The target, a DUF6705 domain-containing protein from Flavobacteriaceae: MKHYIIITLLLISTICNAQIKPIETEWDQSNISERNTYFKDVNNVLNKFLGTWKYEDTSNNLVFEITFSKLINQEQIFDNYADELSAQFKLIINGVEQYNTYNTLCNDCFIPKGFCSYEEGFENDEFVYTEPNVNMYVANFAEPNIERYVLSSDLKLEYQFSLGSPAQLIWTNKTGTVKRIATGQHMNVYQMPMNMVLIKQ

The starting binder, a nanobody numbered sequentially along its chain: QVQLVESGGGLVQAGGSLRLSCAASGSIFSIKSMGWYRQAPGKERELVAAIRWWFGGAYYADSVKGRFTISRDNAKNTVYLQMNSLKPEDTAVYYCAAFDGSTRERYWGQGTQVTVSS

Predicted structure:
């Protein structure tokens, strides 16, 4: 007459039975208002981004290296959870290390936003929702030395693969207009290029 | 170190409208979402609406769907809650909240009173 242990197991099972959906559907219009949902990488669509990627510009003696790892079950809004990319990276210019987050952590340099499910409209920051693109991951990105409160970033990472060549990662970083010079020009505060093609290592 | 400042609360007759604003300042780079909670006297704080900070997508509680609209102005780092067809049961203190994707912490504003008279 003591089924107390069974009740405890049911509570644990209830937590484990939280709704699970594929991570690539997180930004589907049908899921935009979901709550208590774990958007899990059940189809391993993050795996192609994992590992080390490198950009070299021999003309400017510049090397940028970034390593992606998968973080599991990270808290989101609406009592939701998701798997995410995390990143460690370094920049070397003329043989001199400018920064290295493998050695000196930066917890707010790479803020994952998930798979891209939009196209930017012209003017006024409009979004046109599209099907999630599992080959395009979006994040906010900052180098360790950049002041955050005046920065906006929309980093898009596009995975590309062709048989017979190393995989490529198309890096496109777009900053906001928070610091405009009087002529309306945007100021680039990054040491790295805003557009790069990285090669899988 | 995000500061949230709400405004736009007040007294309004049933069926009326109000627009709440929440201006964010400080280290907003890591903020992934912002939203509105409300707390009526003697009740628990409840999520009313939320928006993803950097691109669209909005959540609404069932009790406010079709009447409330959340929006953002990225140039001003501000989130708005347009409240239409207000009812006496919408009377509450409305709190702005922000979710930090780096620390996984929530930041709260001080709240703004909304009172809907019969």
């Amino acid at each position: 007459m003591k089924h107390y242990i069974i009740i405890t197991l049911l509570l644990i099972s209830t937590i484990c039975n939280a709704q699970i959906k594929p991570i690539e559907t997180e930004w589907d219009q049908s899921n935009i208002s979901e709550r208590n949902t774990y958007f899990k990488d059940v189809n391993n669509v993050l795996n192609k981004f994992l590992g080390t990627w490198k950009y070299e510009d021999t003309s400017n003696n510049l090397v940028f290296e970034i390593t992606f790892s998968k973080l599991i079950n990270q808290e989101q809004i609406f009592d939701n959870y998701a798997d995410e990319l995390s990143a460690q990276f370094k920049l070397i210019i003329n043989g001199v290390e400018q920064y290295n987050t493998y050695n000196t952590l930066c917890n707010d340099c790479f803020i994952p936003k998930g798979f891209c499910s939009y196209e930017e409209g012209f003017e006024n920051d409009e979004f046109v929702y599209t099907e999630p693109n599992v080959n395009m991951y979006v994040a906010n990105f900052a180098e360790p030395n950049i002041e955050r409160y005046v920065l906006s970033s929309d980093l898009k990472l596009e995975y590309q693969f062709s048989l017979g060549s190393p995989a490529q990662l198309i890096w496109t970083n777009k900053t906001g207009t928070v610091k405009r010079i009087a002529t309306g020009q945007h100021m680039n505060v990054y040491q790295m290029p805003m557009n790069m093609v990285l090669i899988k290592q | 170190q995000v500061q949230l400042v709400e405004s736009g609360g007040g007294l309004v007759q049933a069926g009326g409208s109000l627009r709440l604003s929440c201006a964010a300042s400080g280290s907003i780079f890591s903020i992934k979402s912002m939203g509105w909670y409300r707390q009526a006297p003697g009740k628990e704080r409840e999520l009313v609406a939320a928006i993803r900070w950097w691109f669209g997508g909005a959540y609404y509680a069932d009790s406010v769907k079709g009447r409330f609209t959340i929006s953002r102005d990225n140039a001003k780092n501000t989130v708005y809650l347009q409240m239409n067809s207000l009812k006496p049961e919408d009377t509450a203190v409305y709190y702005c909240a922000a979710f930090d994707g780096s620390t996984r912490e929530r930041y709260w504003g001080q709240g703004t009173q909304v009172t809907v008279s019969s």

The site includes a largely hydrophobic patch around target I111, F141 and L151, a strand region bearing acidic E75 and E84, and the surface around W27. Every structure and outcome here is a computed prediction, with no laboratory measurement behind it.

Problem. The mutant changes F to D at position 29, F to E at 99 and S to T at 102. In CDR1, F29 nestles among target I111, F141 and L151; in CDR3, F99 lies along target E75 to I77, and S102 hydrogen-bonds to target N107. Is binding left intact?

Solution. No, predicted binding is severely impaired, and no reliable pose emerges. Plausibly, carboxylates suit neither the hydrophobic patch nor acidic E75's neighborhood.

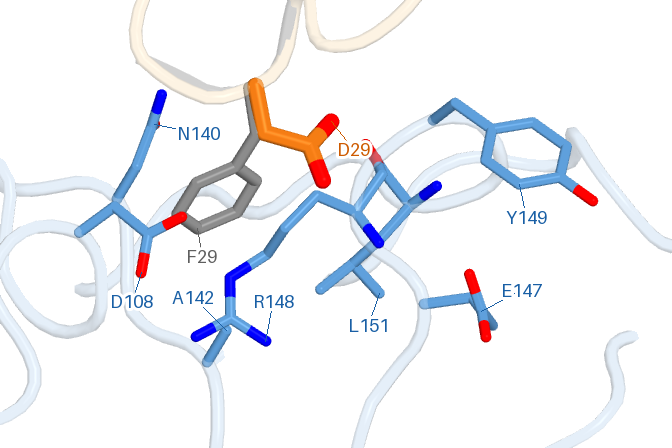
F to D at 29, overlaid on the earlier pose near target N140 and L151, with the old side chain gray, the new orange and target residues blue. In every panel, a dashed line is a polar contact in that particular model; the text counts only contacts that most of the models share.

Problem. Take F to V at position 29, F to V at 55 and G to F at 56. In CDR2, F55 touches target W27, K113, Y118 and F127, while G56 grazes F127. Would you expect better engagement?

Solution. No, it should be greatly hindered. V29 keeps only target R148 and V55 only K113, though F56 reaches F127. Valine is probably too small to replace the ring at 29.

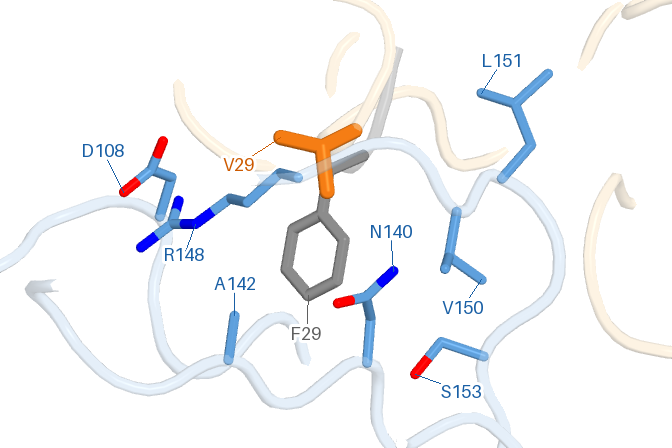
F to V at 29, near target R148 and L151.

Problem. Consider S to P at position 33, G to L at 56 and R to K at 104. Binder S33 touches target I77; R104 pairs with target E84 and hydrogen-bonds to E75's backbone. Would binding be unaffected?

Solution. No, predicted binding drops sharply. With no trustworthy pose, the contacts cannot identify a culprit.

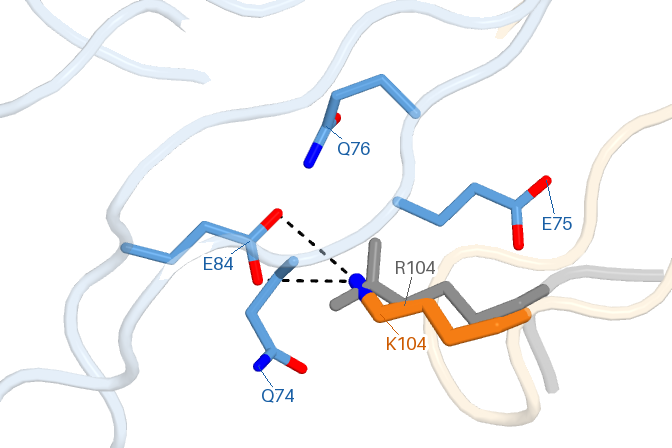
R to K at 104, near target E75 and E84.

Problem. Next come G to S at position 26, F to Y at 29 and S to N at 33. G26 skims target Y149; the others meet the hydrophobic patch and I77. Where does this mutant rank?

Solution. Below the incumbent in predicted binding. The binder repositions, and Y29 touches target R148 and Y149 but loses I111, F141 and L151. Its hydroxyl may fit the patch poorly.

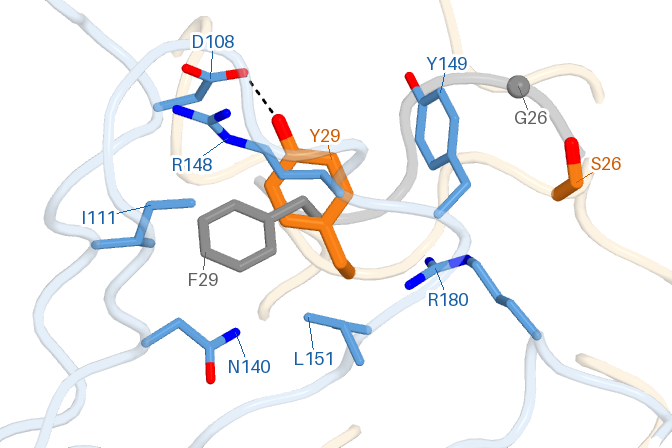
F to Y at 29 and G to S at 26, near target R148 and Y149.

Problem. In CDR2, change W to S at position 53, W to F at 54 and Y to P at 59. W53 has no stable partner, W54 touches target K113 and S152, and Y59 touches target S33 and F78. Does binding survive?

Solution. Yes, and it is predicted to improve, making this mutant the incumbent. In an altered pose, F54 meets target D154 and K174, P59 meets W27 and I32, and S53 makes only glancing contact. Smaller side chains may let the loop settle, though no single substitution can be credited.

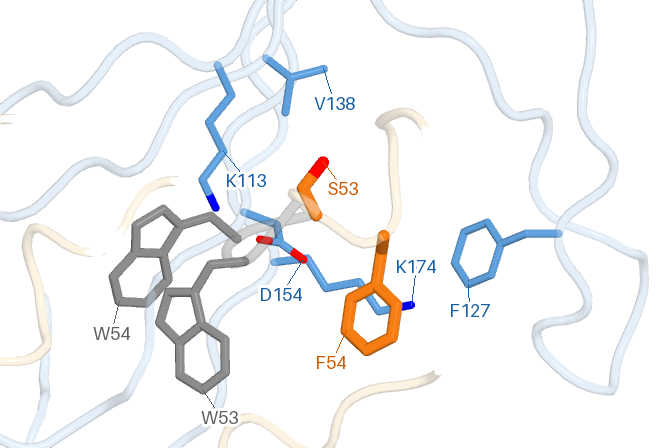
W to F at 54 and W to S at 53, with the old binder overlaid on the new pose, near target K113 and D154.

Problem. Try G to W at position 26, P to W at 59 and R to K at 106. G26 has no steady contact, P59 rests against target W27 and I32, and R106 pairs with target E75 and D79 and bonds to nearby backbone. Should this help?

Solution. No, engagement should suffer badly. The binder moves, W26 finds no partner, and W59 trades its neighbors for target S33. K106 keeps both salt bridges but loses the backbone bonds, suggesting that charge alone is insufficient.

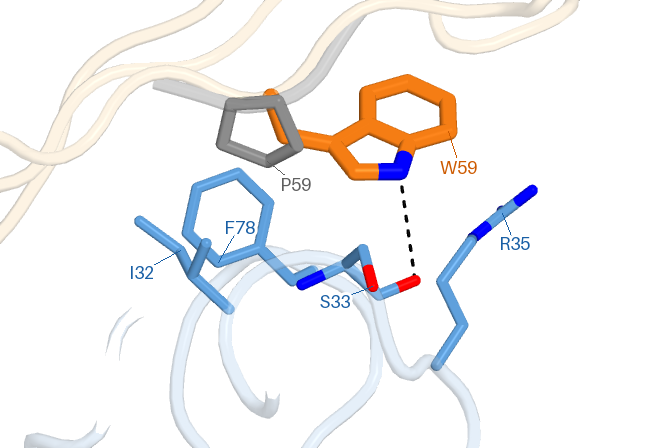
P to W at 59, with the old binder overlaid on the new pose, near target I32 and S33.

Problem. Now change I to W at position 28, S to V at 33 and G to Y at 56. I28 lies along target Y149 to L151, binder S33 touches W27, and G56 brushes S117 and Y118. Is binding indifferent to this?

Solution. No, it is predicted to fall. In a displaced pose, V33 retains target W27 and Y56 reaches K113, but W28 has no lasting contact, perhaps because it is too bulky.

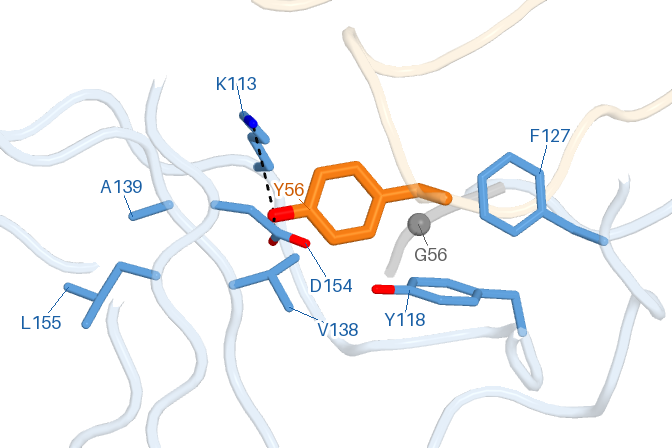
G to Y at 56, near target K113 and Y118.

Problem. Consider F to W at position 29, S to T at 30 and G to S at 56. F29 currently touches target N140 to A142 and R148; S30 grazes D108 and I111, and G56 grazes S117. How does the mutant compare?

Solution. It is predicted to be about level, and the incumbent stays. W29 holds target F141 and A142 and bonds to D108's backbone, T30 engages I111, and S56 meets C116. Contacts lost by binder K32, A50 and F99 may offset these gains.

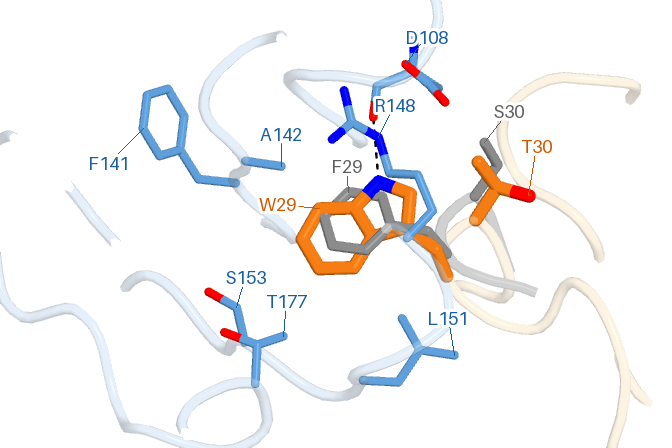
F to W at 29 and S to T at 30, near target D108 and F141.

Problem. Take F to L at position 55, G to P at 57 and S to V at 102. F55 touches target V138, K174 and D154 to K156. F55 and G57 both hydrogen-bond to target S117, and S102 to N107. Does binding hold up?

Solution. Yes, predicted binding improves, and this mutant becomes the incumbent. L55 makes only light contact, but P57 rests against target W27 and Q29, V102 meets N107, D108 and I111, and binder F29 regains I111. The new nonpolar contacts may together outweigh the lost hydrogen bonds.

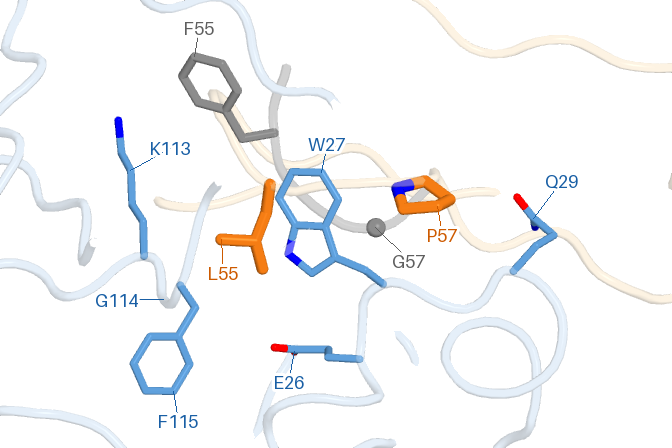
F to L at 55 and G to P at 57, with the old binder overlaid on the new pose, near target W27 and Q29.

Problem. Change A to G at position 50, G to D at 56 and R to G at 104. A50 skims target I77 and F78, G56 skims W27, and R104 grips E75 and E84. Would you expect a benefit?

Solution. No, engagement should weaken greatly. G50 and D56 make only marginal contacts, and G104 holds nothing steadily. Losing the salt bridge is a likely contributor.

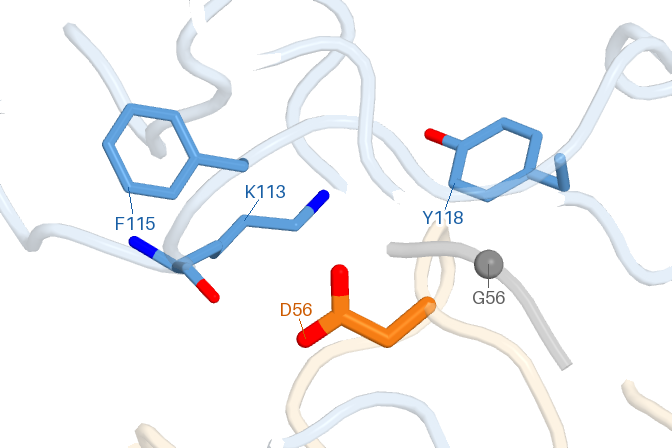
G to D at 56, with the old binder overlaid on the new pose, near target K113, F115 and Y118.

Problem. Try G to L at position 26, P to L at 57 and R to H at 104. G26 brushes target Y149, P57 touches W27 and Q29, and R104 pairs with E84. Would binding stay the same?

Solution. No, predicted binding falls steeply. The binder resettles, L26 lacks a partner, and L57 swaps target Q29 for Y129. H104 merely grazes target E75; shorter and mostly uncharged, histidine probably cannot hold E84.

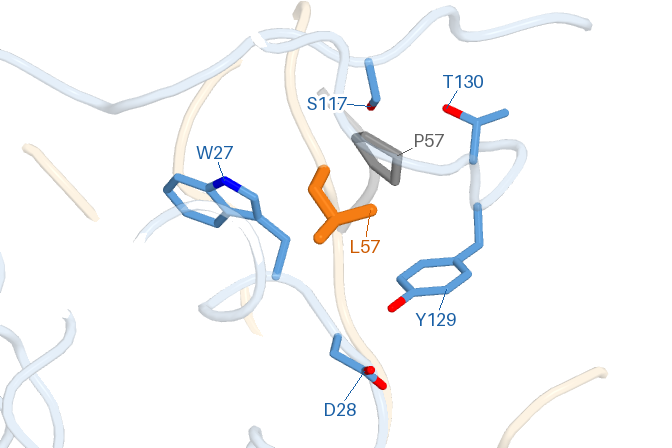
P to L at 57, with the old binder overlaid on the new pose, near target W27 and Y129.

Problem. Consider S to K at position 27, F to Y at 29 and R to K at 104. S27 hydrogen-bonds to target Y149, F29 fills the hydrophobic patch, and R104 holds E75 and E84. How should this mutant rank?

Solution. Far below the incumbent, by prediction. K27 loses target Y149, and Y29 gains hydrogen bonds but loses L151 and S153. K104 keeps target E84 without the E75 bond, which may require arginine's branched guanidinium group.

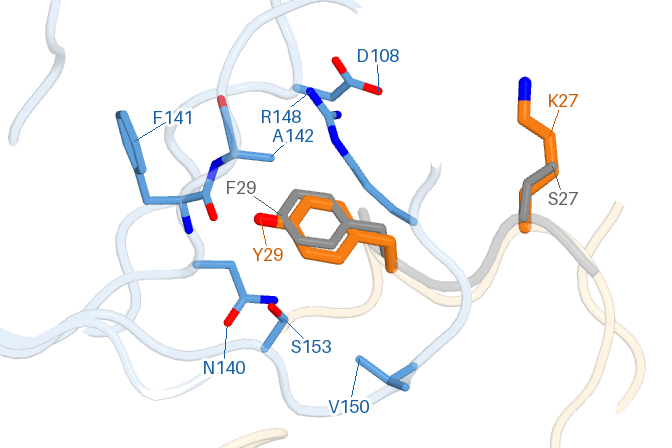
F to Y at 29 and S to K at 27, near target F141, A142 and R148.

Problem. Take F to D at position 29, G to P at 56 and R to E at 106. F29 occupies its patch, G56 grazes target W27, and R106 bridges E75 and D79. Is binding preserved?

Solution. No, it is predicted to be badly impaired. P56 touches target W27 and Y129, but D29 retains only R148. E106 bonds to target F78's backbone and loses both salt bridges, probably repelled by the acids.

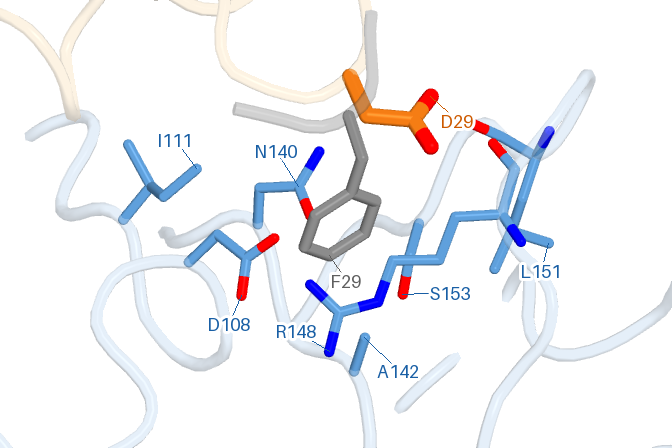
F to D at 29, near target I111, R148 and L151.

Problem. Change F to L at position 29, S to R at 33 and G to N at 101. F29 and, faintly, G101 touch target I111; binder S33 touches I77. Should engagement improve?

Solution. No, it should deteriorate sharply, and no dependable pose is found. Leucine may underfill the patch, or arginine may crowd target I77, but there are no contacts to check.

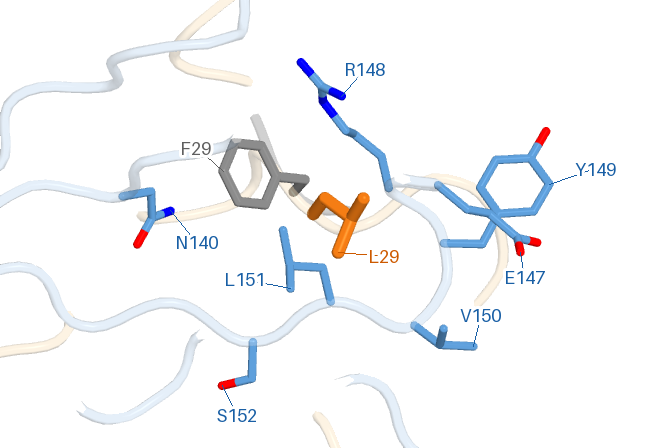
F to L at 29, overlaid on the earlier pose, near target R148 and L151.

Problem. Consider S to W at position 27, F to H at 99 and R to W at 106. S27 bonds to target Y149, F99 lines E75 to I77, and R106 pairs with E75 and D79. Is binding unaffected?

Solution. No, a large drop is predicted. With the binder reoriented, W27 of CDR1 touches target R148 and Y149 without the hydrogen bond, H99 loses E75, and W106 keeps only I77. Added bulk apparently cannot replace the polar anchors.

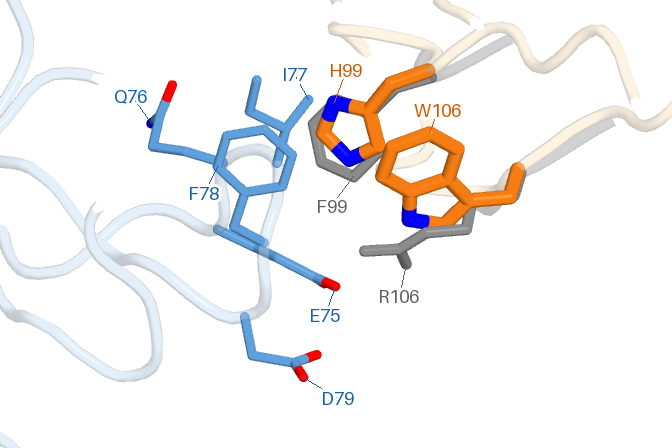
R to W at 106 and F to H at 99, near target E75, I77 and D79.

The best design is the last incumbent, predicted to bind far better than the start. It carries S53, F54, L55, P57, P59 and V102: QVQLVESGGGLVQAGGSLRLSCAASGSIFSIKSMGWYRQAPGKERELVAAIRSFLGPAPYADSVKGRFTISRDNAKNTVYLQMNSLKPEDTAVYYCAAFDGVTRERYWGQGTQVTVSS

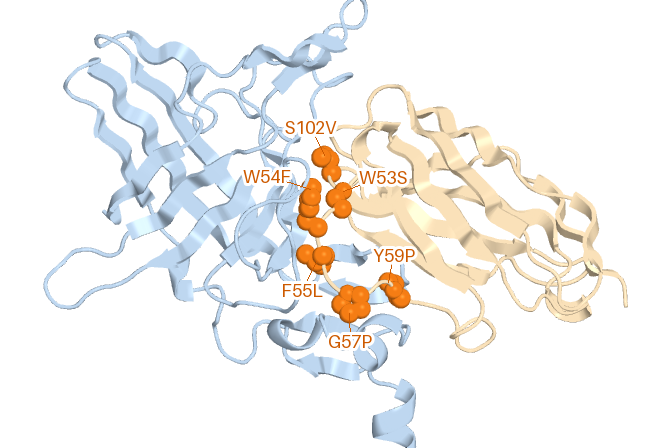
The final complex, with the target pale blue, the binder pale orange and side chains changed from the start as orange spheres.

Although substitutions always came in groups, the predictions favor a large aromatic at binder position 29, phenylalanine or possibly tryptophan, for the target's I111, F141 and L151 patch. They favor arginines at 104 and 106, which combine backbone hydrogen bonds with salt bridges to target E84, E75 and D79. Binder K32 also pairs with E84, F99 lines I77, and S27 bonds to Y149. Prolines at 57 and 59 suit the target's W27 to S33 surface, and valine at 102 suits I111.

The predictions discourage small, aliphatic or acidic residues and tyrosine at 29, replacing either arginine even with lysine, and enlarging binder G26 or S33. At 56, nothing larger than serine appears in a mutant that keeps its predicted binding.